Designing a minibinder against enterobactin synthase component D

The binder covers a patch of helices, strands and loops where aromatic and aliphatic side chains lie among charges of both signs. The patch belongs to enterobactin synthase component D from Myxococcia, and the sequence used may be one domain of that protein.

Target: METLLEGLLPPSVQIAGAPISDHVAALLPEERPFVEKAVAKRQREFATGRVLARGLLARLGHPDFPLLRAEDRLPVWPEGIVGSISHASHACLAAVAESRVAGGIGVDLEPDEPVDADIERVVCRDGEHAWVAAEGESERGRRRRIVFSVKEAVYKAFYPRTRTFWSFQDVRVEIDLGAERWRAFLPESAGVAEADGRVALRDGWIVSAIALPPFPPRLG

Starting binder, a helical protein of 90 residues: MDEEKIIKKFLKFFEQMDDFQIFRMIFNLAEEILDGGLSSKERKILAKIFLEFIEEFEQYVDDPEYVQKFKKLSKDVLKAFEELEDEDEK

This is the structural model for those sequences.
């Protein structure tokens, strides 16, 4: 778990990974209301993510920072911090950085399990359909999930800045699994035409990650 | 494949998602149902999926702005679904 993000983000980004476990008692009082009505599975996922991310924040000078949840379900990071948390059924990843070294961070964790063709029509668009169809049936299911994962990472990295909803159809991705790289082609609201990121298949997981360049200071 | 099998496949996919992904997928489904280029059959299936899940997630939304957003989406999706059902009966 701890090595799933290794090499996928710049060295300046703090990364962590762990199995999901019962960390509910470790939640801060300000964090508990967000999950107290959720089923036990969601409570464990939330608590593990908060514990991991708070550990990274402590190393960046923010010990015991309560990580609240915004109405859009994203963590509320300290000022000057960007980050991302992702979990699947039994694993959790977190990544954080100072905003001077990254303009946004997106991570996504998926089980390396096939996704059905019926879901492809929501997630994929032209070009991506061809990339999926270039393989046999079992590999097609994996490629659908990879496209989903990459698009989730893209959205997580950009949304805190843009505050703009993007559908899966608003983003197009080109993926090179052998190189562990992808390029996203973005809607105008992104402020840039493209962004580059990483993807890896590791230990039964699909891991997608991106760190945006820091915003340049305004000089006048 | 029949509608029930498609719905079950989406439900299995949702079970594997985290809260953020589920929340985002709900908004994606609503957009495709209301304003996408999908066929009437596909829109009807997505509307059933949407309506089945929206109640579960609505109970965890305590932000007034998001409560209103969910109510509007559910109303619009339900209306679109009923219109698609009426077309099938003709």
């Amino acid at each position: 778990m701890e090595t799933l993000l290794e090499g996928l983000l710049p060295p300046s980004v703090q990364i962590a990974g762990a199995p999901i476990s019962d960390h509910v008692a470790a939640l801060l009082p300000e964090e508990r209301p967000f999950v107290e009505k959720a089923v036990a599975k969601r409570q464990r996922e939330f608590a593990t993510g908060r514990v991991l991310a708070r550990g990274l924040l402590a190393r960046l000078g923010h010990p015991d920072f309560p990580l609240l949840r915004a109405e859009d379900r994203l963590p509320v990071w300290p000022e000057g911090i960007v980050g991302s948390i992702s979990h699947a059924s039994h694993a959790c990843l977190a990544a954080v950085a100072e905003s001077r070294v990254a303009g946004g961070i997106g991570v996504d964790l998926e089980p390396d399990e096939p996704v059905d063709a019926d879901i492809e029509r929501v997630v994929c668009r032209d070009g991506e359909h061809a990339w999926v169809a270039a393989e046999g049936e079992s590999e097609r299911g994996r490629r659908r999930r990879i496209v989903f994962s990459v698009k989730e990472a893209v959205y997580k990295a950009f949304y805190p800045r843009t505050r703009t909803f993007w559908s899966f159809q608003d983003v197009r991705v080109e993926i090179d699994l052998g190189a562990e790289r992808w390029r996203a082609f973005l809607p105008e609201s992104a402020g840039v035409a493209e962004a580059d990121g990483r993807v890896a298949l590791r230990d039964g997981w699909i891991v997608s990650a991106i760190a945006l360049p820091p915003f340049p200071p305004r000089l006048g | 494949m029949d509608e029930e099998k498609i719905i079950k496949k989406f439900l299995k996919f949702f079970e594997q998602m985290d809260d953020f992904q589920i929340f985002r997928m709900i908004f994606n489904l609503a957009e495709e149902i209301l304003d996408g280029g999908l066929s009437s059959k596909e829109r009807k299936i997505l509307a059933k999926i949407f309506l089945e899940f929206i109640e579960e997630f609505e109970q965890y939304v305590d932000d007034p702005e998001y409560v209103q957003k969910f109510k509007k989406l559910s109303k619009d999706v339900l209306k679109a679904f009923e219109e698609l059902e009426d077309e099938d009966e003709k």

The structures here are computed, and every effect on binding is a prediction drawn from them, not a measurement. Each round mutates the parent sequence, meaning the best design so far. Mutations are always in the binder, and target residues are identified as such.

1. M17→I + R24→A. Loop residue M17 rests on target F148. R24, in helix 2, forms a salt bridge with target E152, lies against Y155 and F168, and hydrogen-bonds to the W166 backbone. With this variant, binding is expected to decrease sharply relative to the parent sequence. No reliable bound arrangement emerges. Alanine cannot reach arginine's partners, a plausible cause, though M17→I may contribute.

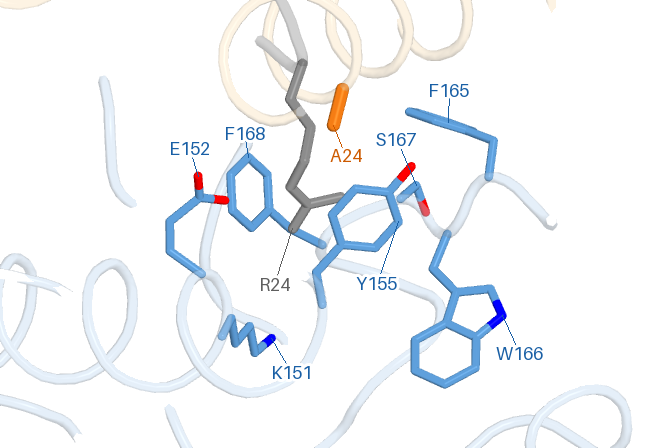
R24→A overlaid on the parent's pose near target E152, Y155, W166 and F168, with the old side chain gray, the new one orange and target residues blue. Throughout, dashed lines are the polar contacts of just the one model drawn; the text follows the consensus of the predictions, so the two can differ.

2. F13→H + F57→Y. In helix 1, F13 nestles among target V115, I119, R145 and F148; in helix 3, F57 only grazes target R73. With these mutations, the binder is expected to bind less tightly. H13 keeps V115 and I119 but loses the other two, while Y57 still just grazes R73. A smaller, more polar ring probably fills this largely nonpolar site less well.

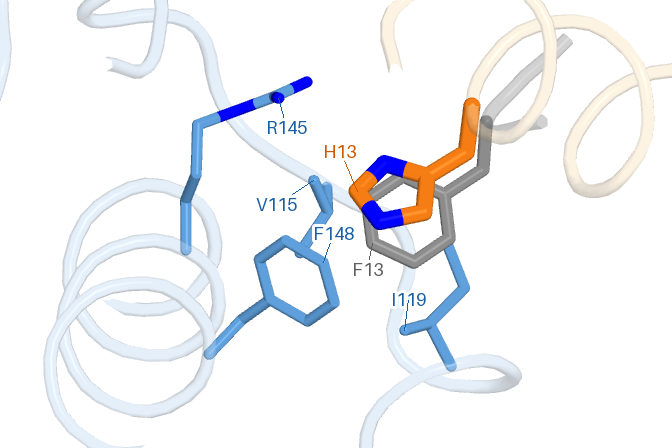
F13→H with target V115, I119, R145 and F148.

3. F27→M + E32→D. Both sit in helix 2, where F27 leans on target F165 and E32 brushes target Q169. The pair is expected to leave affinity about the same, and the parent sequence stays. M27 still meets F165, and D32 only skims target V122 and S167. A flexible nonpolar chain seems able to replace the ring here.

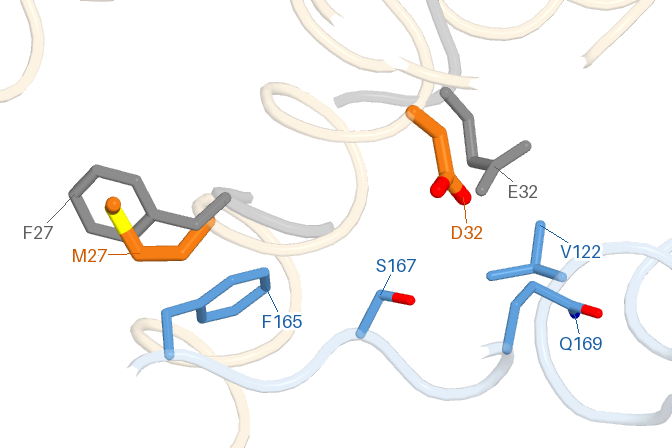
F27→M + E32→D with target V122, F165, S167 and Q169.

4. R24→L + N28→L. R24 holds target E152 and the nearby aromatics. N28, one turn along, touches target S167 and F168 and hydrogen-bonds to the F168 backbone. When you put in both leucines, predicted affinity falls. The binder docks differently, with L24 on target I119 and L28 on target D118. Leucine side chains cannot form hydrogen bonds, which may leave helix 2 without its anchors.

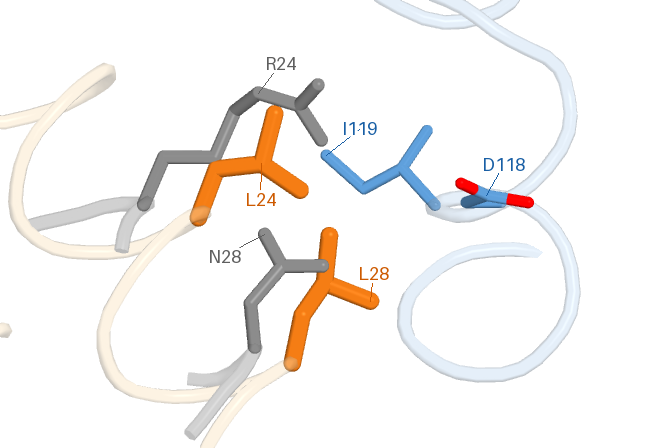
R24→L + N28→L with target D118 and I119, the old binder overlaid on the new pose.

5. Q16→F + D18→S. At the end of helix 1, Q16 hydrogen-bonds to target E113 and R145. Loop residue D18 touches target H87 and pairs with K156. Judged against the parent sequence, the variant's predicted hold is far looser. The model finds no dependable placement. Removing hydrogen bonds and a salt bridge together is a likely cause, but their shares cannot be separated.

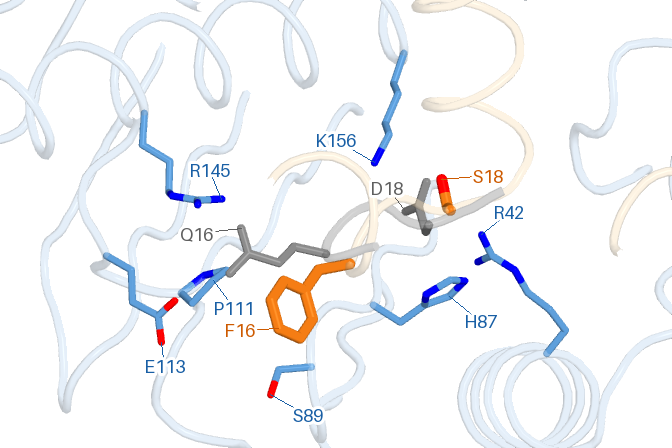
Q16→F + D18→S with target H87, E113, R145 and K156.

6. L29→K + F57→R. L29 in helix 2 makes only glancing contact with target V122, as F57 does with target R73. In silico, this looks like a major downgrade. No trustworthy complex is predicted, and such light contacts do not explain why. The new charges might disturb the binder's own core, or R57 might repel target R73.

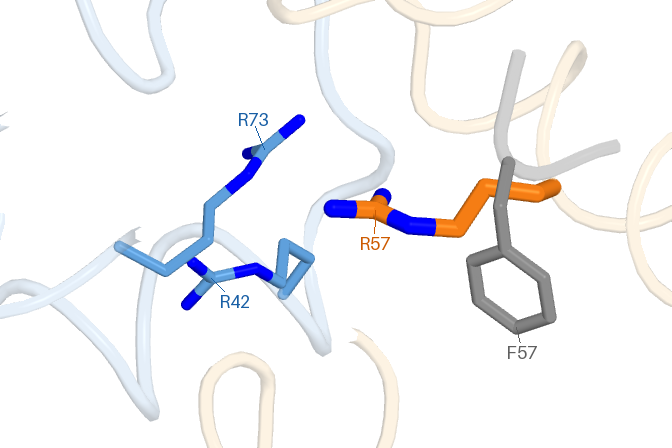
F57→R with target R42 and R73.

7. F13→L + E56→V. F13 sits among target V115, I119, R145 and F148, while E56 in helix 3 has no lasting target contact. For this variant, binding is expected to decrease relative to the parent sequence. L13 retains only V115, V56 stays clear of the target, and binder F10 loses target V122. Being nonpolar is apparently not enough at position 13; size and shape seem to count.

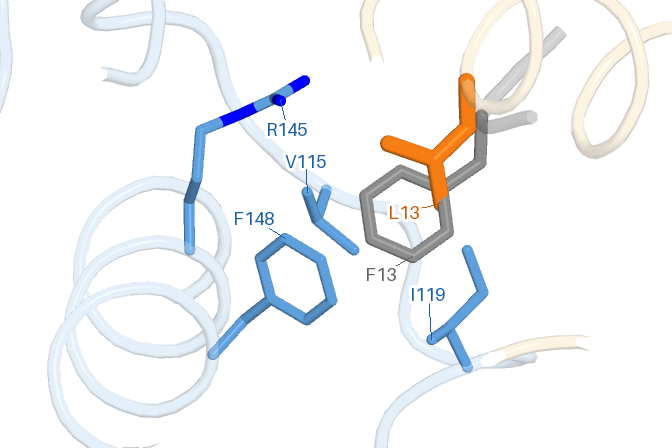
F13→L with target V115, I119, R145 and F148.

8. F13→K + E56→V. The same two residues change, one packed against target F148 and its neighbors, the other away from the interface. With these mutations, the binder is expected to bind much less tightly. It shifts position, and neither new residue holds a target contact. Only position 13 differs from round 7, so lysine fares worse than leucine, probably because its charge suits neither the nonpolar site nor target R145.

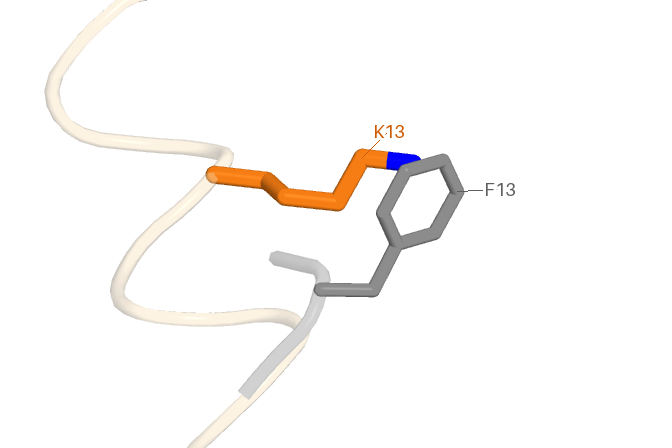
F13→K, with the old binder overlaid on the new pose.

9. M17→R + L46→R. M17 lies on target F148, and L46 in helix 3 on target V122. The two arginines are expected to lower affinity. R17 keeps F148 and gains a salt bridge to target E110, but approaches the like-charged R145. R46 trades V122 for a hydrogen bond to the target R121 backbone. Binder F13 and Q16 both lose target R145, so the new polar contacts may cost more than they return.

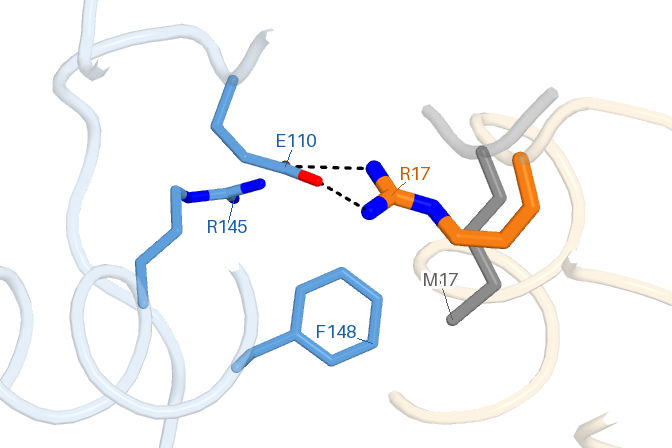
M17→R with target E110, R145 and F148.

10. R24→I + E42→H. R24 bridges to target E152 amid the aromatics, and binder E42 in helix 3 bridges to target R121. When you make both changes, modeled affinity drops. I24 touches target I119 instead, and H42 has no stable partner. Two salt bridges vanish at once, but the result fits rounds 1 and 4 in suggesting that position 24 needs a hydrogen-bonding side chain.

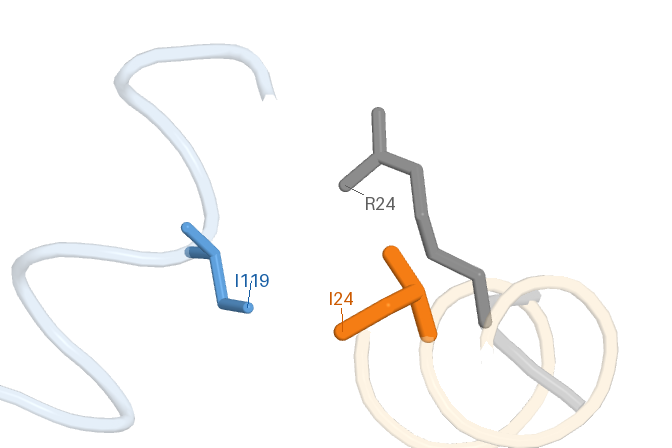
R24→I with target I119, the old binder overlaid on the new pose.

11. E31→A + Y60→E. E31 in helix 2 sits near the like-charged target D170, and Y60 in helix 3 rests on target A38. Against the parent sequence, the variant's predicted hold is far firmer, and it becomes the new parent. A31 has no persistent target contact. E60 forms a salt bridge with target R42 and meets target V39 through packing and a backbone hydrogen bond. Relieving a repulsion and adding an attraction could both help; neither is tested alone.

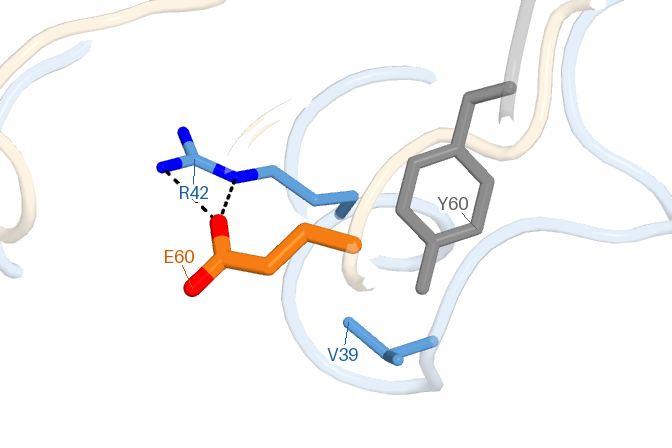
Y60→E with target V39 and R42, the old binder overlaid on the new pose.

12. F13→L + Y66→E. F13 retains its four target partners. Y66, in helix 4, lies against target E71 and R73 and hydrogen-bonds to the backbone of E71 and D72. By computation, this looks like a downgrade. L13 touches only target I119, and E66 is left with a salt bridge to R73. That ion pair apparently cannot make up for losing two aromatic surfaces.

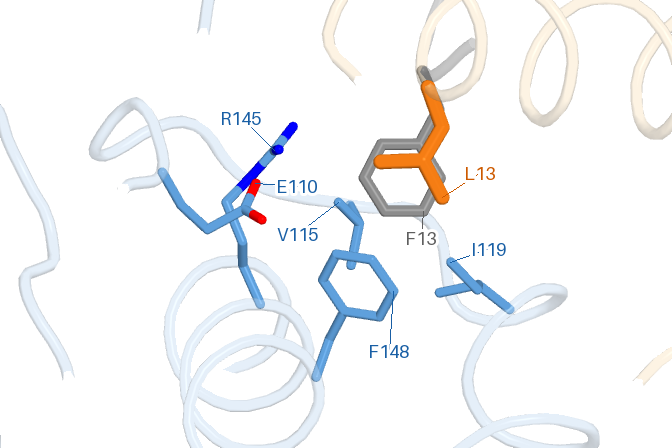
F13→L with target V115, I119, R145 and F148.

13. E15→Y + F20→Q. E15 in helix 1 hydrogen-bonds through its backbone to target K41, and F20 in helix 2 packs against target L74, Y155 and K156. With this variant, binding is expected to decrease greatly relative to the parent sequence. Y15 preserves the backbone bond, but Q20 keeps only K156. The likelier culprit is the polar amide replacing a ring that covers nonpolar surface.

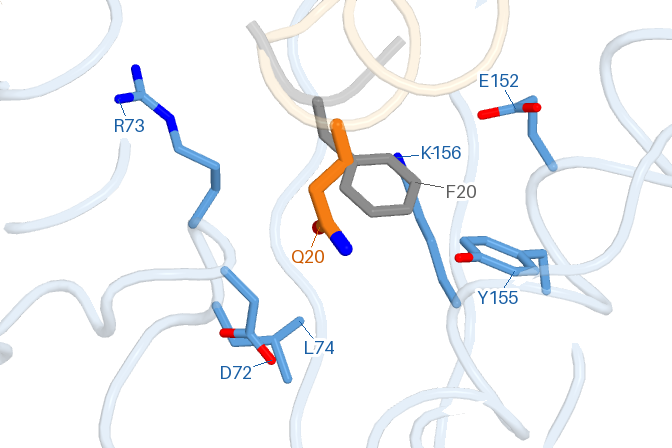
F20→Q with target L74, Y155 and K156.

14. I22→Q + R24→H. In helix 2, I22 just brushes target R42, while R24 engages target E152, Y155 and the W166 backbone. With these mutations, the binder is expected to bind more tightly, and both pass into the parent sequence. Q22 hydrogen-bonds to R42. H24 hydrogen-bonds to E152 and the W166 backbone while packing against target Y155, F165 and F168. Unlike alanine, leucine or isoleucine, histidine combines polar atoms with a flat ring, which probably suits this site, though Q22 may share the credit.

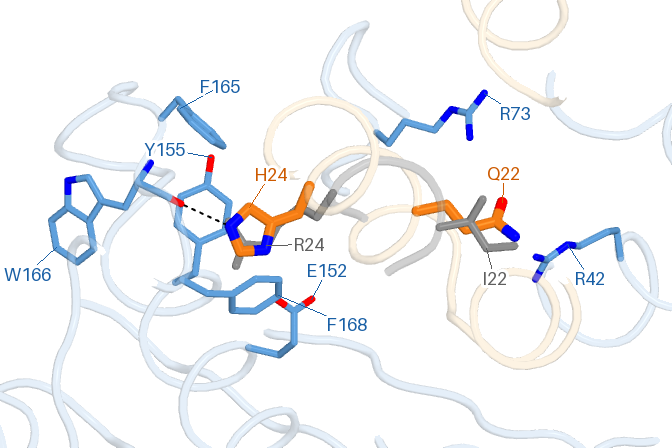
I22→Q + R24→H with target R42, E152, Y155, F165, W166 and F168.

15. M1→K + D35→R. Neither the N-terminal M1 nor D35 in helix 2 contacts the target consistently. The pair is expected to lower affinity. K1 remains free, R35 reaches target Q169, and binder E60 loses a salt bridge that the parent makes to target R69. The contacts give no clear reason, though added positive charge may be unwelcome near the target's many arginines.

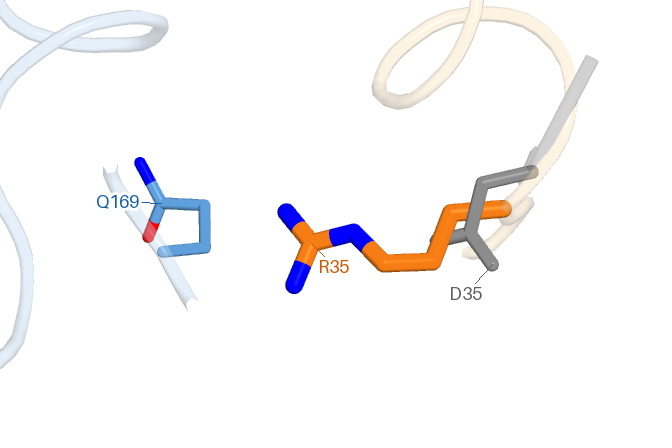
D35→R with target Q169.

16. D19→P + D35→R. D19, at the start of helix 2, forms salt bridges with target R69 and R73; D35 has no regular partner. When you introduce both mutations, predicted affinity falls. P19 touches target R42 and R73 but cannot pair with their charges, and R35 hardly reaches target Q169. Binder E60 switches from target R69 to R42. The lost salt bridges probably matter, but D35→R also features in round 15's decline.

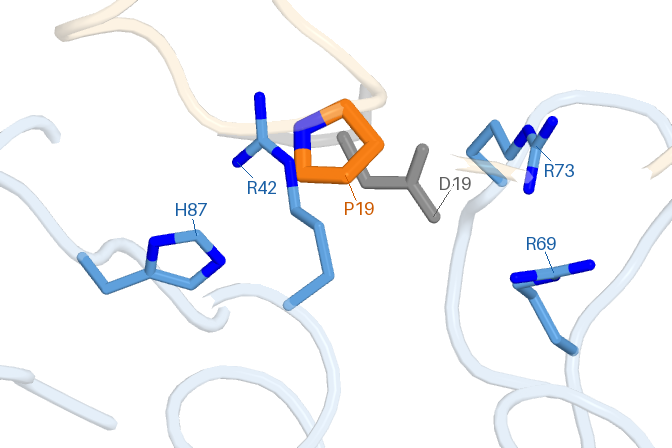
D19→P with target R42, R69, R73 and H87.

17. D62→T + D63→P. Both lie in the loop after helix 3, beside target E71: D62 makes a backbone hydrogen bond to it despite their like charges, and D63 packs against it. Judged against the parent sequence, the variant's predicted hold is looser. P63 still touches E71, but T62 merely grazes target R73, and binder E60 loses target R69. The altered loop may give up more in geometry than it gains by shedding repulsion.

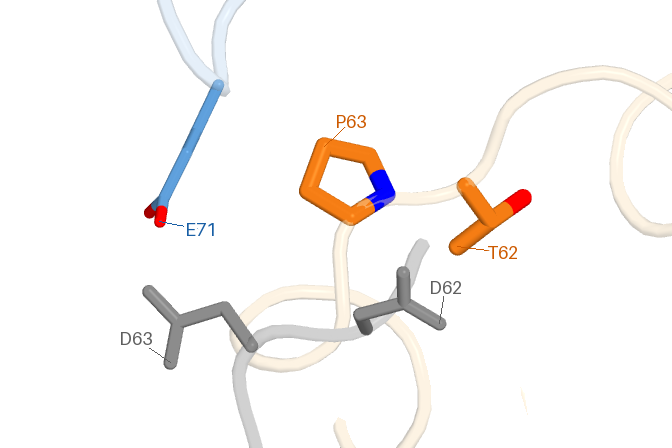
D62→T + D63→P with target E71, the old binder overlaid on the new pose.

The best design overall is that of round 14, carrying I22→Q + R24→H + E31→A + Y60→E. Its interface is modeled with confidence, and it is predicted to bind far better than the start.

Final binder: MDEEKIIKKFLKFFEQMDDFQQFHMIFNLAAEILDGGLSSKERKILAKIFLEFIEEFEQEVDDPEYVQKFKKLSKDVLKAFEELEDEDEK

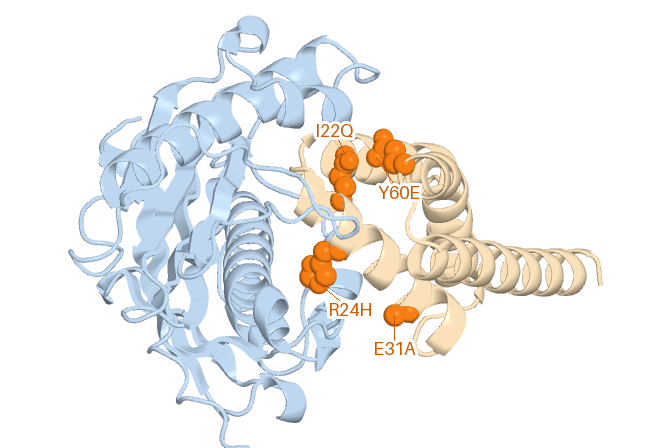
The final complex, with the target pale blue, the binder pale orange and side chains that differ from the start as orange spheres.

What does this target want? The predictions favor phenylalanine at binder position 13, against target V115, I119, R145 and F148, and at position 20, against target L74, Y155, K156 and Y159. At position 24 they favor a side chain that bonds to target E152 and the W166 backbone while lying against the aromatics: histidine in the best design, with arginine also serving. Methionine appears acceptable in place of phenylalanine at 27.

Around this center, the favored design places binder D18 against target K156, D19 and E60 against target R69 and R73, and E42 against target R121. Binder Q16, Q21, Q22 and N28 supply hydrogen bonds, M17, L46 and Y66 add packing, and a small, neutral residue at 31 avoids repelling target D170.

The predictions argue against smaller or charged residues at 13, a polar one at 20, aliphatic ones at 24, and reshaping the loop at 62 and 63. Every variant that introduces lysine or arginine also fares worse. Since mutations come in pairs, the best supported lessons are those that recur, at positions 13 and 24.